Scientist: The target is the SseB protein N-terminal domain-containing protein from Actinomycetes: MVLAERISAIYHGSGDGNALVEAFRQSVVLVPLGDADLPLSGTWGGIRWIYAFSSEAELAAFAAARGEADRSWDYATFRGWRLLDVVVAEVGGPAGVALDVAGPRPMMFPPVTGIVPAPVAVDAGAVSHG

The starting nanobody, numbered sequentially along its chain, is: QVQLVESGGGLVQAGGSLRLSCTASGYIPKFNIMAWYRQAPGKERELVAAIFLNRSAIYADSVKGRFTISRDNTKNTVSLQMDSLKPEDTAVYYCNAARLDYLDDSDKNFWGQGTQVTVSS

Predicted starting complex, target first:
């Protein structure tokens, strides 16, 4: 509920980005698993985006959009902070989280300072030395 | 058919300010990153600034502290406030919108036609 309200506020132009990130960090989300039980992800703009879902209904919408509604999905559950602080860092390159991508109000949590730890943020020093 | 329409370019003296704006027409999914790129004659196109749907932003080192990117999620509009302009900022500025296509795990990119910014000494 709090997460959905924070996302809606961003969409309506009144949202607070820090409050959104904090609401996500406290939320439990579903992360579908692909080959070798690794989190399912897509690539966009040189960043790997881990797919996460705020509900089984959101995950089901994603599966249906990909033509996979008939299949059992393996998924793991995480607190959002575990995704941002730990899972993203294990990717081995810039990574963020894409939430509820097949739903009416998707959201992204990019690998920038204030969202992920500084060593893996694309805007923390490494970009400025390039 | 998506079209990005830039406005706000022009001629300005060094030290001056300019504000670029870009609005998407047609259907563009709201789940996107909006960005400004620029290309000076004889140079490769380079990222100037990008802003994510959650309003986090990144900047090229050469513009940090002088340029501010912002977006209006209700109108699919991105703006670039350019302060303390230098002759080196002279370029064609291009609006870009990109989204993750979760259907094939790749992105889609949409580009404007560009707007000229000229900074005189």
């Amino acid at each position: 509920m709090v997460l959905a309200e924070r996302i809606s506020a961003i969409y309506h132009g009144s949202g607070d980005g820090n409050a959104l990130v904090e609401a996500f960090r406290q939320s439990v989300v579903l992360v579908p698993l692909g080959d070798a039980d690794l989190p399912l992800s897509g690539t966009w703009g040189g960043i790997r985006w881990i797919y996460a879902f705020s509900s089984e209904a959101e995950l089901a919408a994603f599966a249906a959009a990909r033509g996979e509604a008939d299949r059992s999905w393996d998924y793991a559950t995480f607190r959002g902070w575990r995704l941002l602080d730990v899972v993203v860092a294990e990717v081995g390159g810039p990574a963020g989280v894409a939430l509820d991508v097949a739903g009416p109000r998707p959201m992204m949590f990019p690998p920038v300072t204030g969202i992920v730890p500084a060593p893996v943020a694309v805007d923390a020093g490494a970009v400025s030395h390039g | 058919q998506v079209q990005l329409v830039e406005s706000g370019g022009g001629l300005v003296q060094a030290g001056g300010s300019l504000r670029l704006s870009c609005t998407a027409s047609g259907y563009i999914p709201k789940f996107n990153i909006m960005a400004w790129y620029r290309q000076a004659p004889g140079k490769e196109r380079e990222l100037v600034a990008a802003i994510f749907l959650n309003r986090s932003a990144i900047y090229a080192d050469s513009v940090k502290g002088r340029f501010t990117i912002s977006r209006d999620n209700t109108k699919n509009t991105v703006s670039l406030q350019m302060d303390s302009l230098k002759p080196e900022d002279t370029a064609v500025y291009y609006c870009n919108a990109a989204r993750l296509d979760y259907l094939d795990d790749s992105d889609k990119n949409f580009w404007g036609q560009g707007t000229q910014v000229t900074v005189s000494s």

Colleague: All structures and outcomes here are computed rather than measured, with binding changes reflecting how a structure prediction model rates each variant's interface.

Scientist: What does R55Q+L100G+Y102M do? Binder R55 in CDR2 grazes target I10 and G15. In CDR3, L100 contacts target G42, W49 and Y51, while Y102 meets target Y51, F62, A65, V101 and A102 and hydrogen-bonds through its backbone to R66.

Colleague: It ranks level with the parent sequence, which stays. Q55 and G100 contribute little contact, but the pose shifts and M102 reaches target W44, W49 and M108, perhaps compensating.

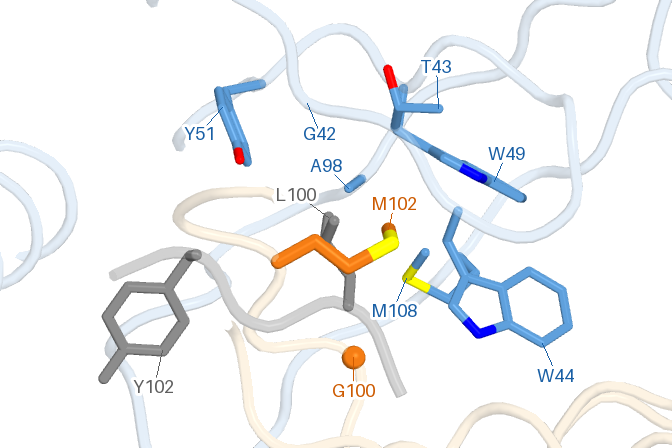
Y102M and L100G near target W44, W49, Y51 and M108, with old side chains gray, new ones orange and target residues blue. These views use one predicted model apiece and draw its polar contacts as dashes; the text goes by what most predictions agree on, which may be fewer bonds.

Scientist: And F52I+N54D+D105K? In CDR2, F52 rests on target W49, M108 and P110, and N54 on P110. In CDR3, D105 hydrogen-bonds to target Y51 and forms a salt bridge with R66.

Colleague: This candidate falls far behind in the prediction, with no reliable docking arrangement. Lysine could repel target R66, but the replacements can't be separated.

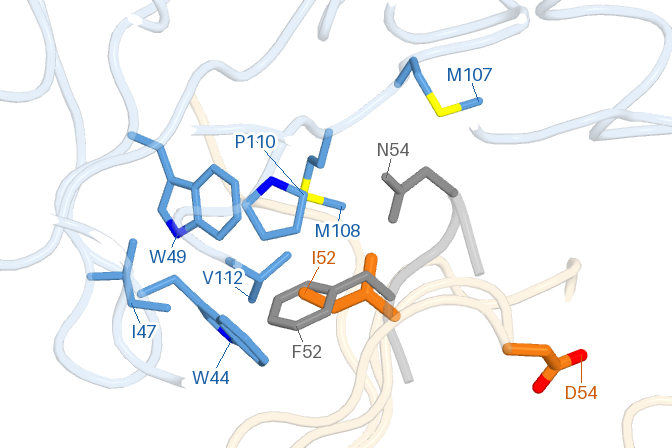
F52I and N54D near target W49, M108 and P110.

Scientist: How about F52A+R55K+R99V? F52 and R55 have those same contacts, and R99 in CDR3 has no lasting partner.

Colleague: The ranking hardly moves, so the parent sequence remains. A52 retains only target M108, while K55 bonds to the target I10 backbone and CDR1 gains contacts. Those gains may offset losing the ring.

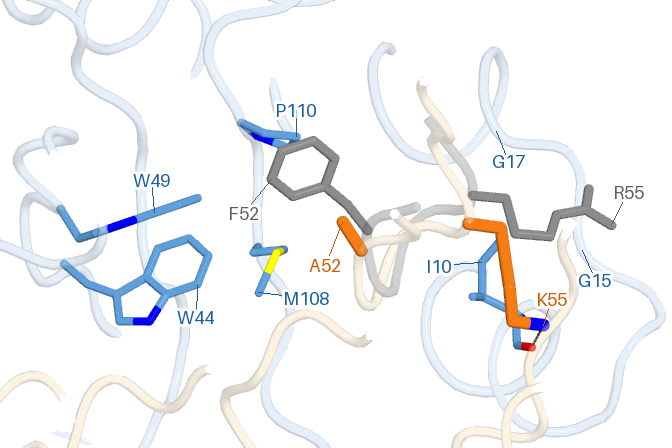
F52A and R55K near target I10, W49, M108 and P110.

Scientist: What about F52I+L100F+S106L? F52 and L100 both touch target W49, and S106 in CDR3 brushes target T43.

Colleague: It ranks far lower, and the model finds no convincing pose. Both candidates with I52 share that result, but neither isolates it.

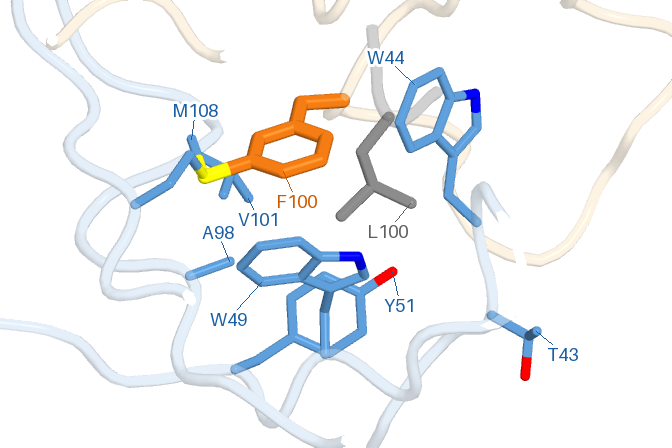
L100F near target W44, W49, Y51 and M108.

Scientist: Does N32D matter on its own? That CDR1 asparagine only skims target M108.

Colleague: It is predicted to strengthen binding and enters the parent sequence. D32 lightly touches target W44 and M108, too little to explain the gain.

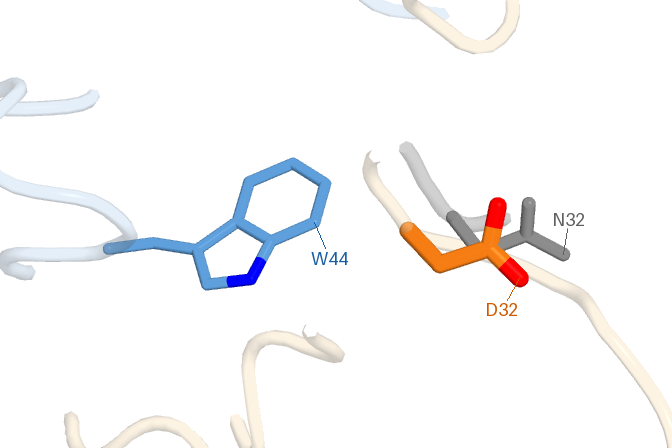
N32D beside target W44.

Scientist: Next is N54I+D104R+D107M+N109E. N54 touches target P110. In CDR3, D107 lies against target W44, while D104 and N109 lack steady partners.

Colleague: The candidate comes out ahead in the prediction, and all four carry forward. I54 contacts target L20, F109 and P110, and binder M107 covers target W44 and M108. R104 and E109 make little or no contact. Putting nonpolar side chains against nonpolar surfaces plausibly helps, since burying polar groups costs them their water.

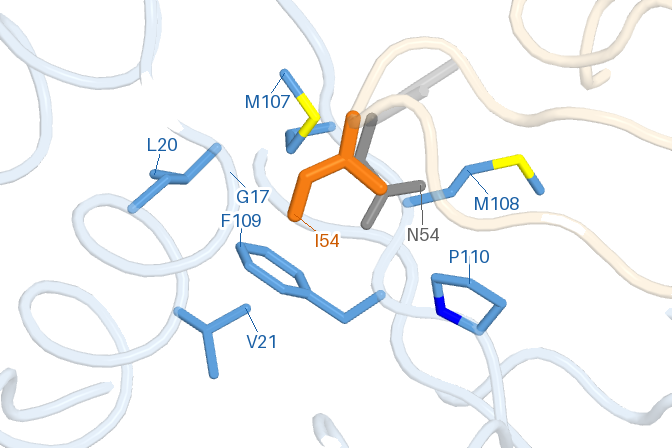
N54I near target L20, F109 and P110.

Scientist: What happens with L53Y+I58M+Y102W? In CDR2, L53 meets target Y11 and M107, and I58 meets target V112 and V122. Y102 sits by target F62 and V101.

Colleague: It ranks lower. Y53 adds target I10, and W102 keeps the tyrosine's partners while bonding to the target V101 backbone. However, M58 loses target V112, and framework N73 loses its bond to target I10. The bulkier rings may disturb the surrounding fit.

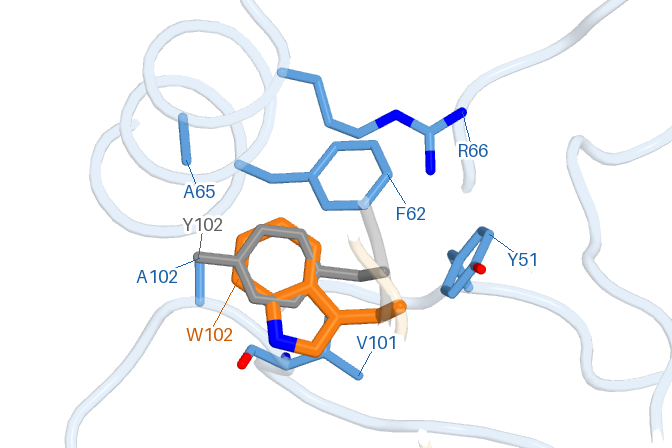
Y102W among target Y51, F62, A65, R66 and V101.

Scientist: And I33L+N96R+L103G? I33 in CDR1 contacts target W44 and M108. In CDR3, N96 has no steady contact, and L103 leans on target A65 and R66.

Colleague: Predicted binding weakens. None of the new residues holds a contact. Glycine removes a side chain, and leucine branches farther from the backbone than isoleucine, so both may cost packing.

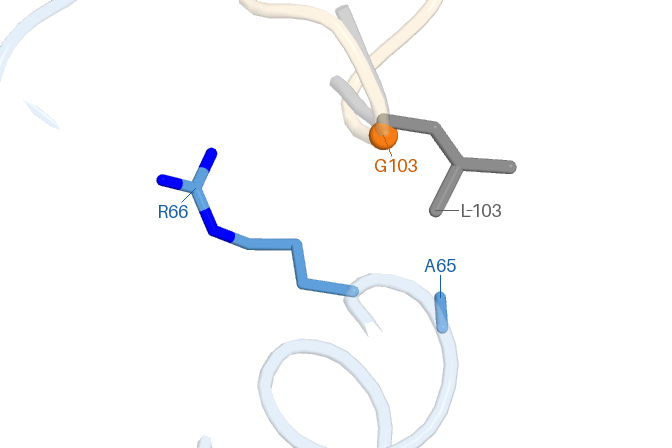
L103G beside target A65 and R66.

Scientist: How does I33F+D105N+E109K fare? I33 sits on target W44 and M108, D105 bonds with target T43, Y51 and R66, and E109 grazes target W44.

Colleague: It trails the parent sequence in the prediction. F33 and K109 make no stable contact. N105 trades its bonds, including the salt bridge, for a backbone bond to target W44, and Y102 loses its bond to target R66. Losses in both loops probably contribute.

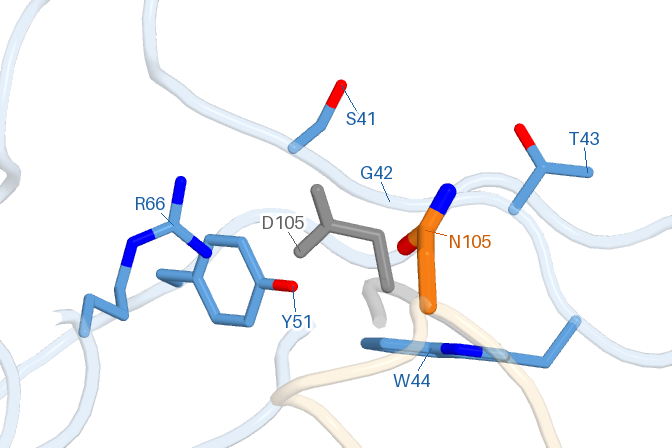
D105N near target T43, W44, Y51 and R66.

Scientist: What about F52L alone? The ring currently touches target W49 and P110.

Colleague: That ranks lower. Leucine keeps target P110 but loses W49, suggesting that aromatic packing on the tryptophan is useful, although the alanine candidate managed without it alongside other replacements.

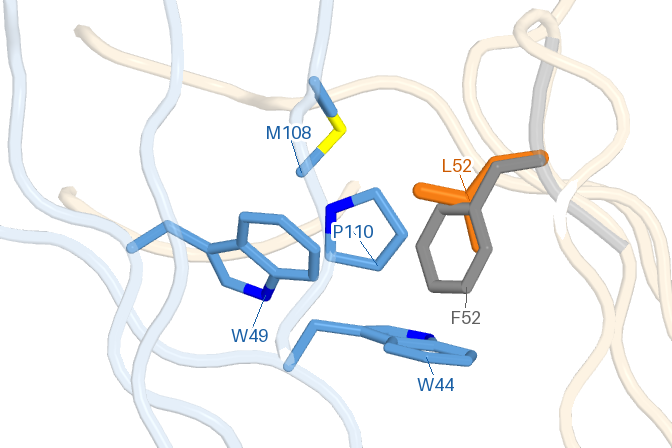
F52L near target W49, M108 and P110.

Scientist: Now K30N+R55G+L100I. K30 in CDR1 contacts target Y11, R55 bonds to the target G15 backbone, and L100 now touches target V101.

Colleague: This ranks higher and becomes the parent sequence. N30 keeps target Y11, G55 gives up the bond, and I100 reaches target W44, V101 and M108. That broader nonpolar packing may explain it, though glycine could also relax CDR2.

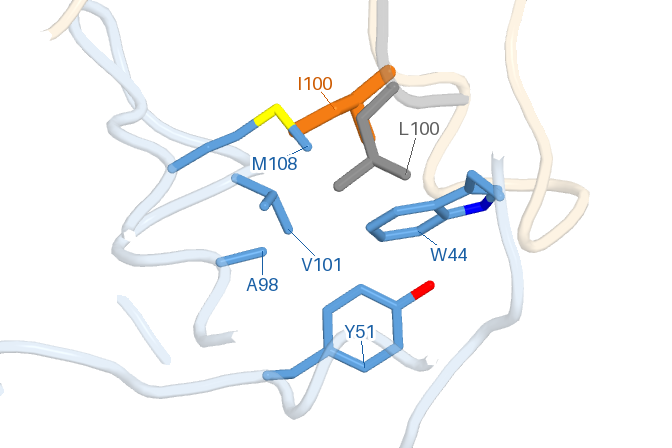
L100I near target W44, V101 and M108.

Scientist: Does S56A change anything? This CDR2 serine brushes target P110, V112 and I115.

Colleague: Predicted binding is essentially unchanged, and serine stays. Alanine makes the same glancing contacts, so the hydroxyl seems dispensable.

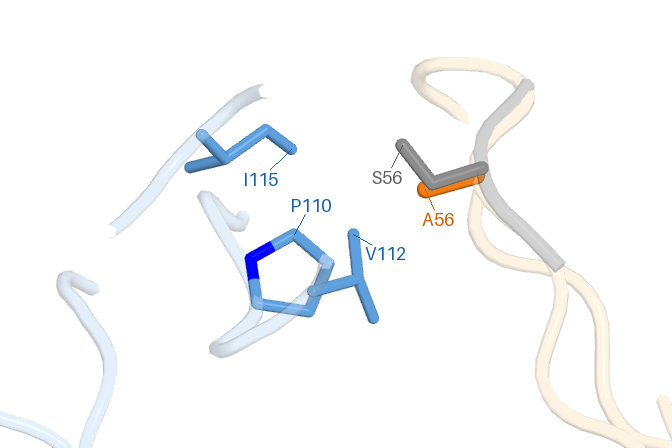
S56A near target P110, V112 and I115.

Scientist: And P29T, where the CDR1 proline has no regular target contact?

Colleague: It ranks about the same and isn't kept. Threonine finds no partner either, and the loop apparently tolerates losing proline's rigidity.

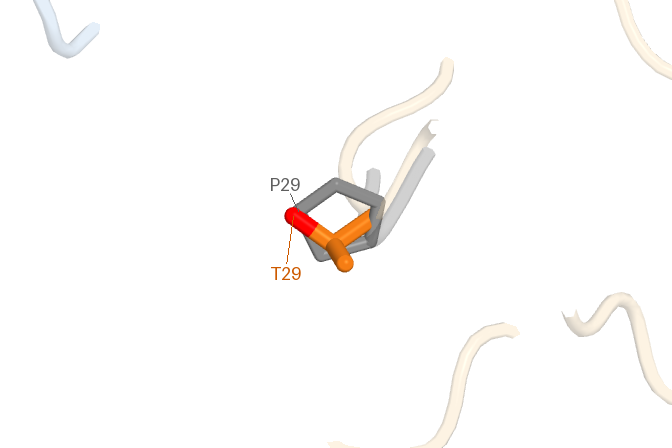
P29T, with no target residue close enough to draw.

Scientist: What of D32E+I33V+D105Y? D32 and I33 now both touch target M108. D105 contacts target G42, bonds to W44 and Y51, and forms the R66 salt bridge.

Colleague: It moves ahead in the prediction, and the parent sequence takes all three. E32 adds target P106, and V33 contacts target W44 and M108. Y105 lies against target L40, Y51 and R66, hydrogen-bonding to R66 and the T43 backbone. Tyrosine may replace the salt bridge with packing plus polar bonds, which asparagine didn't supply together, but its share is uncertain.

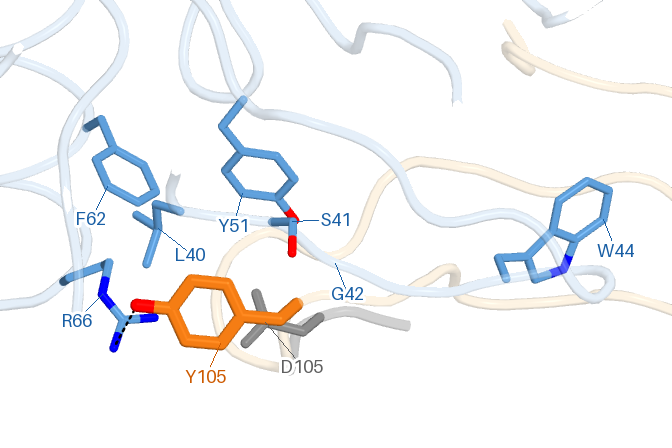
D105Y near target L40, Y51, F62 and R66.

Scientist: Consider F52V+L53N+I54M+Y102T. F52 contacts target W49, M108 and P110; L53, target Y11 and M107; I54, target G17, L20, F109 and I115; and Y102, target F62, A65, V101 and A102.

Colleague: Binding is predicted to weaken sharply. V52 loses target W49, M54 loses target L20, and T102 loses target A65 and A102. N53 gains hydrogen bonds to target Y11, P106 and M108, but these apparently can't repay the lost packing.

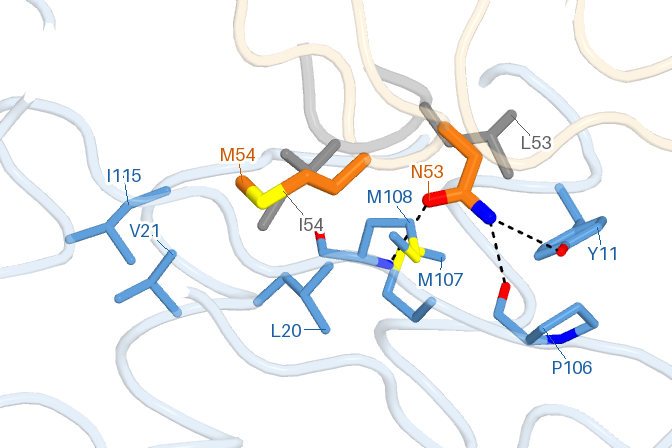
I54M and L53N near target Y11, L20, P106, M107 and M108.

Scientist: What if I54N alone restores the original residue, at that patch around target L20 and F109?

Colleague: The candidate ranks lower. Asparagine only skims the patch and no longer contacts target F109. This isolates position 54 and supports the idea that it needs nonpolar bulk.

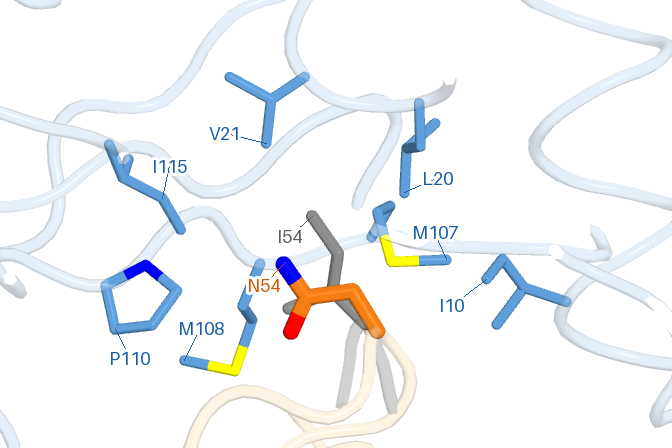
I54N near target L20, V21, P110 and I115.

Scientist: How about F52L+S56G+Y102L? F52 rests on target W49, M108 and P110, S56 grazes that last one, and Y102 spans target F62 to A102.

Colleague: It lands far behind in the prediction. L52 keeps only target P110, G56 loses contact, and L102 keeps only target V101 and A102, losing the backbone bond to R66. Removing both rings probably compounds the cost seen with F52L alone.

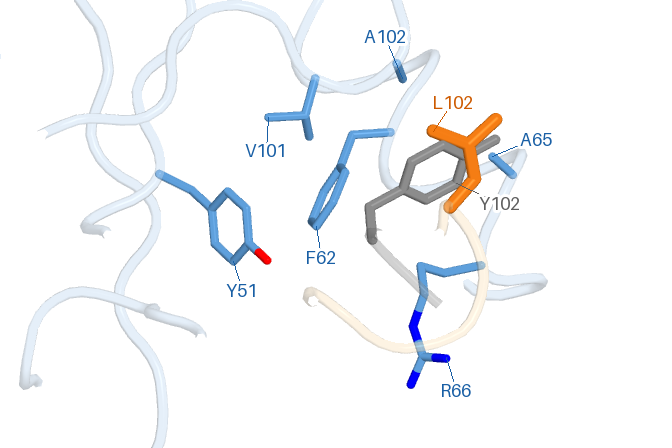
Y102L near target F62, A65, R66, V101 and A102.

Scientist: And N30T+V33S+I54V+M107E? N30 touches target Y11, and I54 covers the target L20 patch. Binder V33 and M107 both contact target W44 and M108.

Colleague: It ranks much lower. T30 keeps target Y11, but S33 loses its contacts, V54 reaches only target L20 and P110, and E107 loses target M108. Smaller or more polar side chains likely cover these nonpolar surfaces poorly.

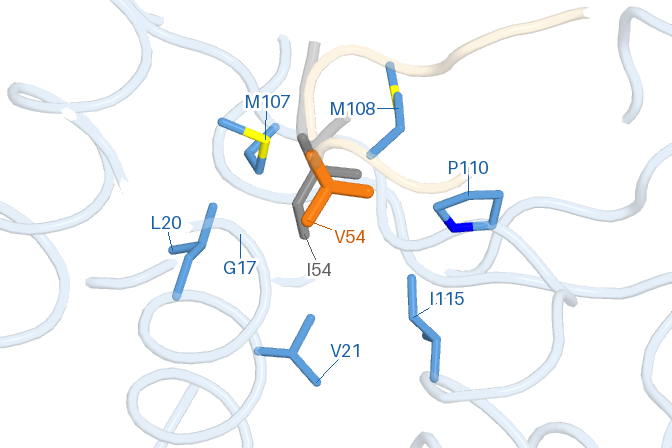
I54V near target G17, L20, P110 and I115.

Scientist: Which design ranks highest overall?

Colleague: The parent sequence established by D32E+I33V+D105Y ranks far above the start and has a confidently predicted interface: QVQLVESGGGLVQAGGSLRLSCTASGYIPNFEVMAWYRQAPGKERELVAAIFLIGSAIYADSVKGRFTISRDNTKNTVSLQMDSLKPEDTAVYYCNAARIDYLRYSMKEFWGQGTQVTVSS

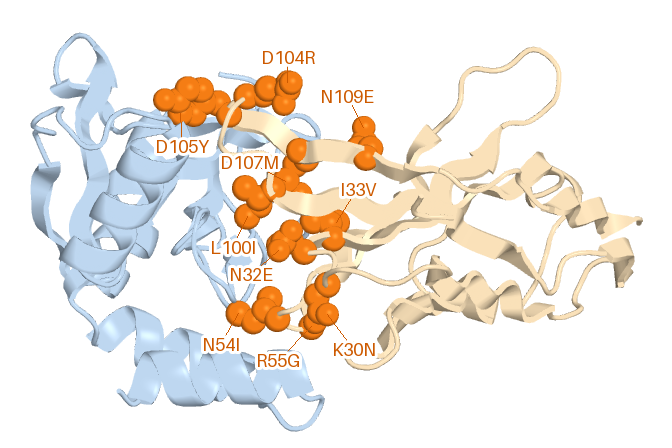
The final complex, with the target pale blue, the binder pale orange and side chains differing from the start as orange spheres.

Scientist: So what does this target want from a binder?

Colleague: The predictions favor nonpolar coverage of target W44 and M108, shared among binder V33, I100 and M107. In CDR2, they favor aromatic F52 against target W49, L53 against target Y11 and M107, and I54 on the target L20 and F109 patch. In CDR3, they favor Y102 near target F62 and V101, and Y105 near target Y51, with both hydrogen-bonding to target R66.

They disfavor leucine at binder 52 and asparagine at 54, each tested alone. Evidence from combined replacements is less certain, but argues against leucine, phenylalanine or serine at 33, glutamate at 107, and shrinking 52 and 102 together.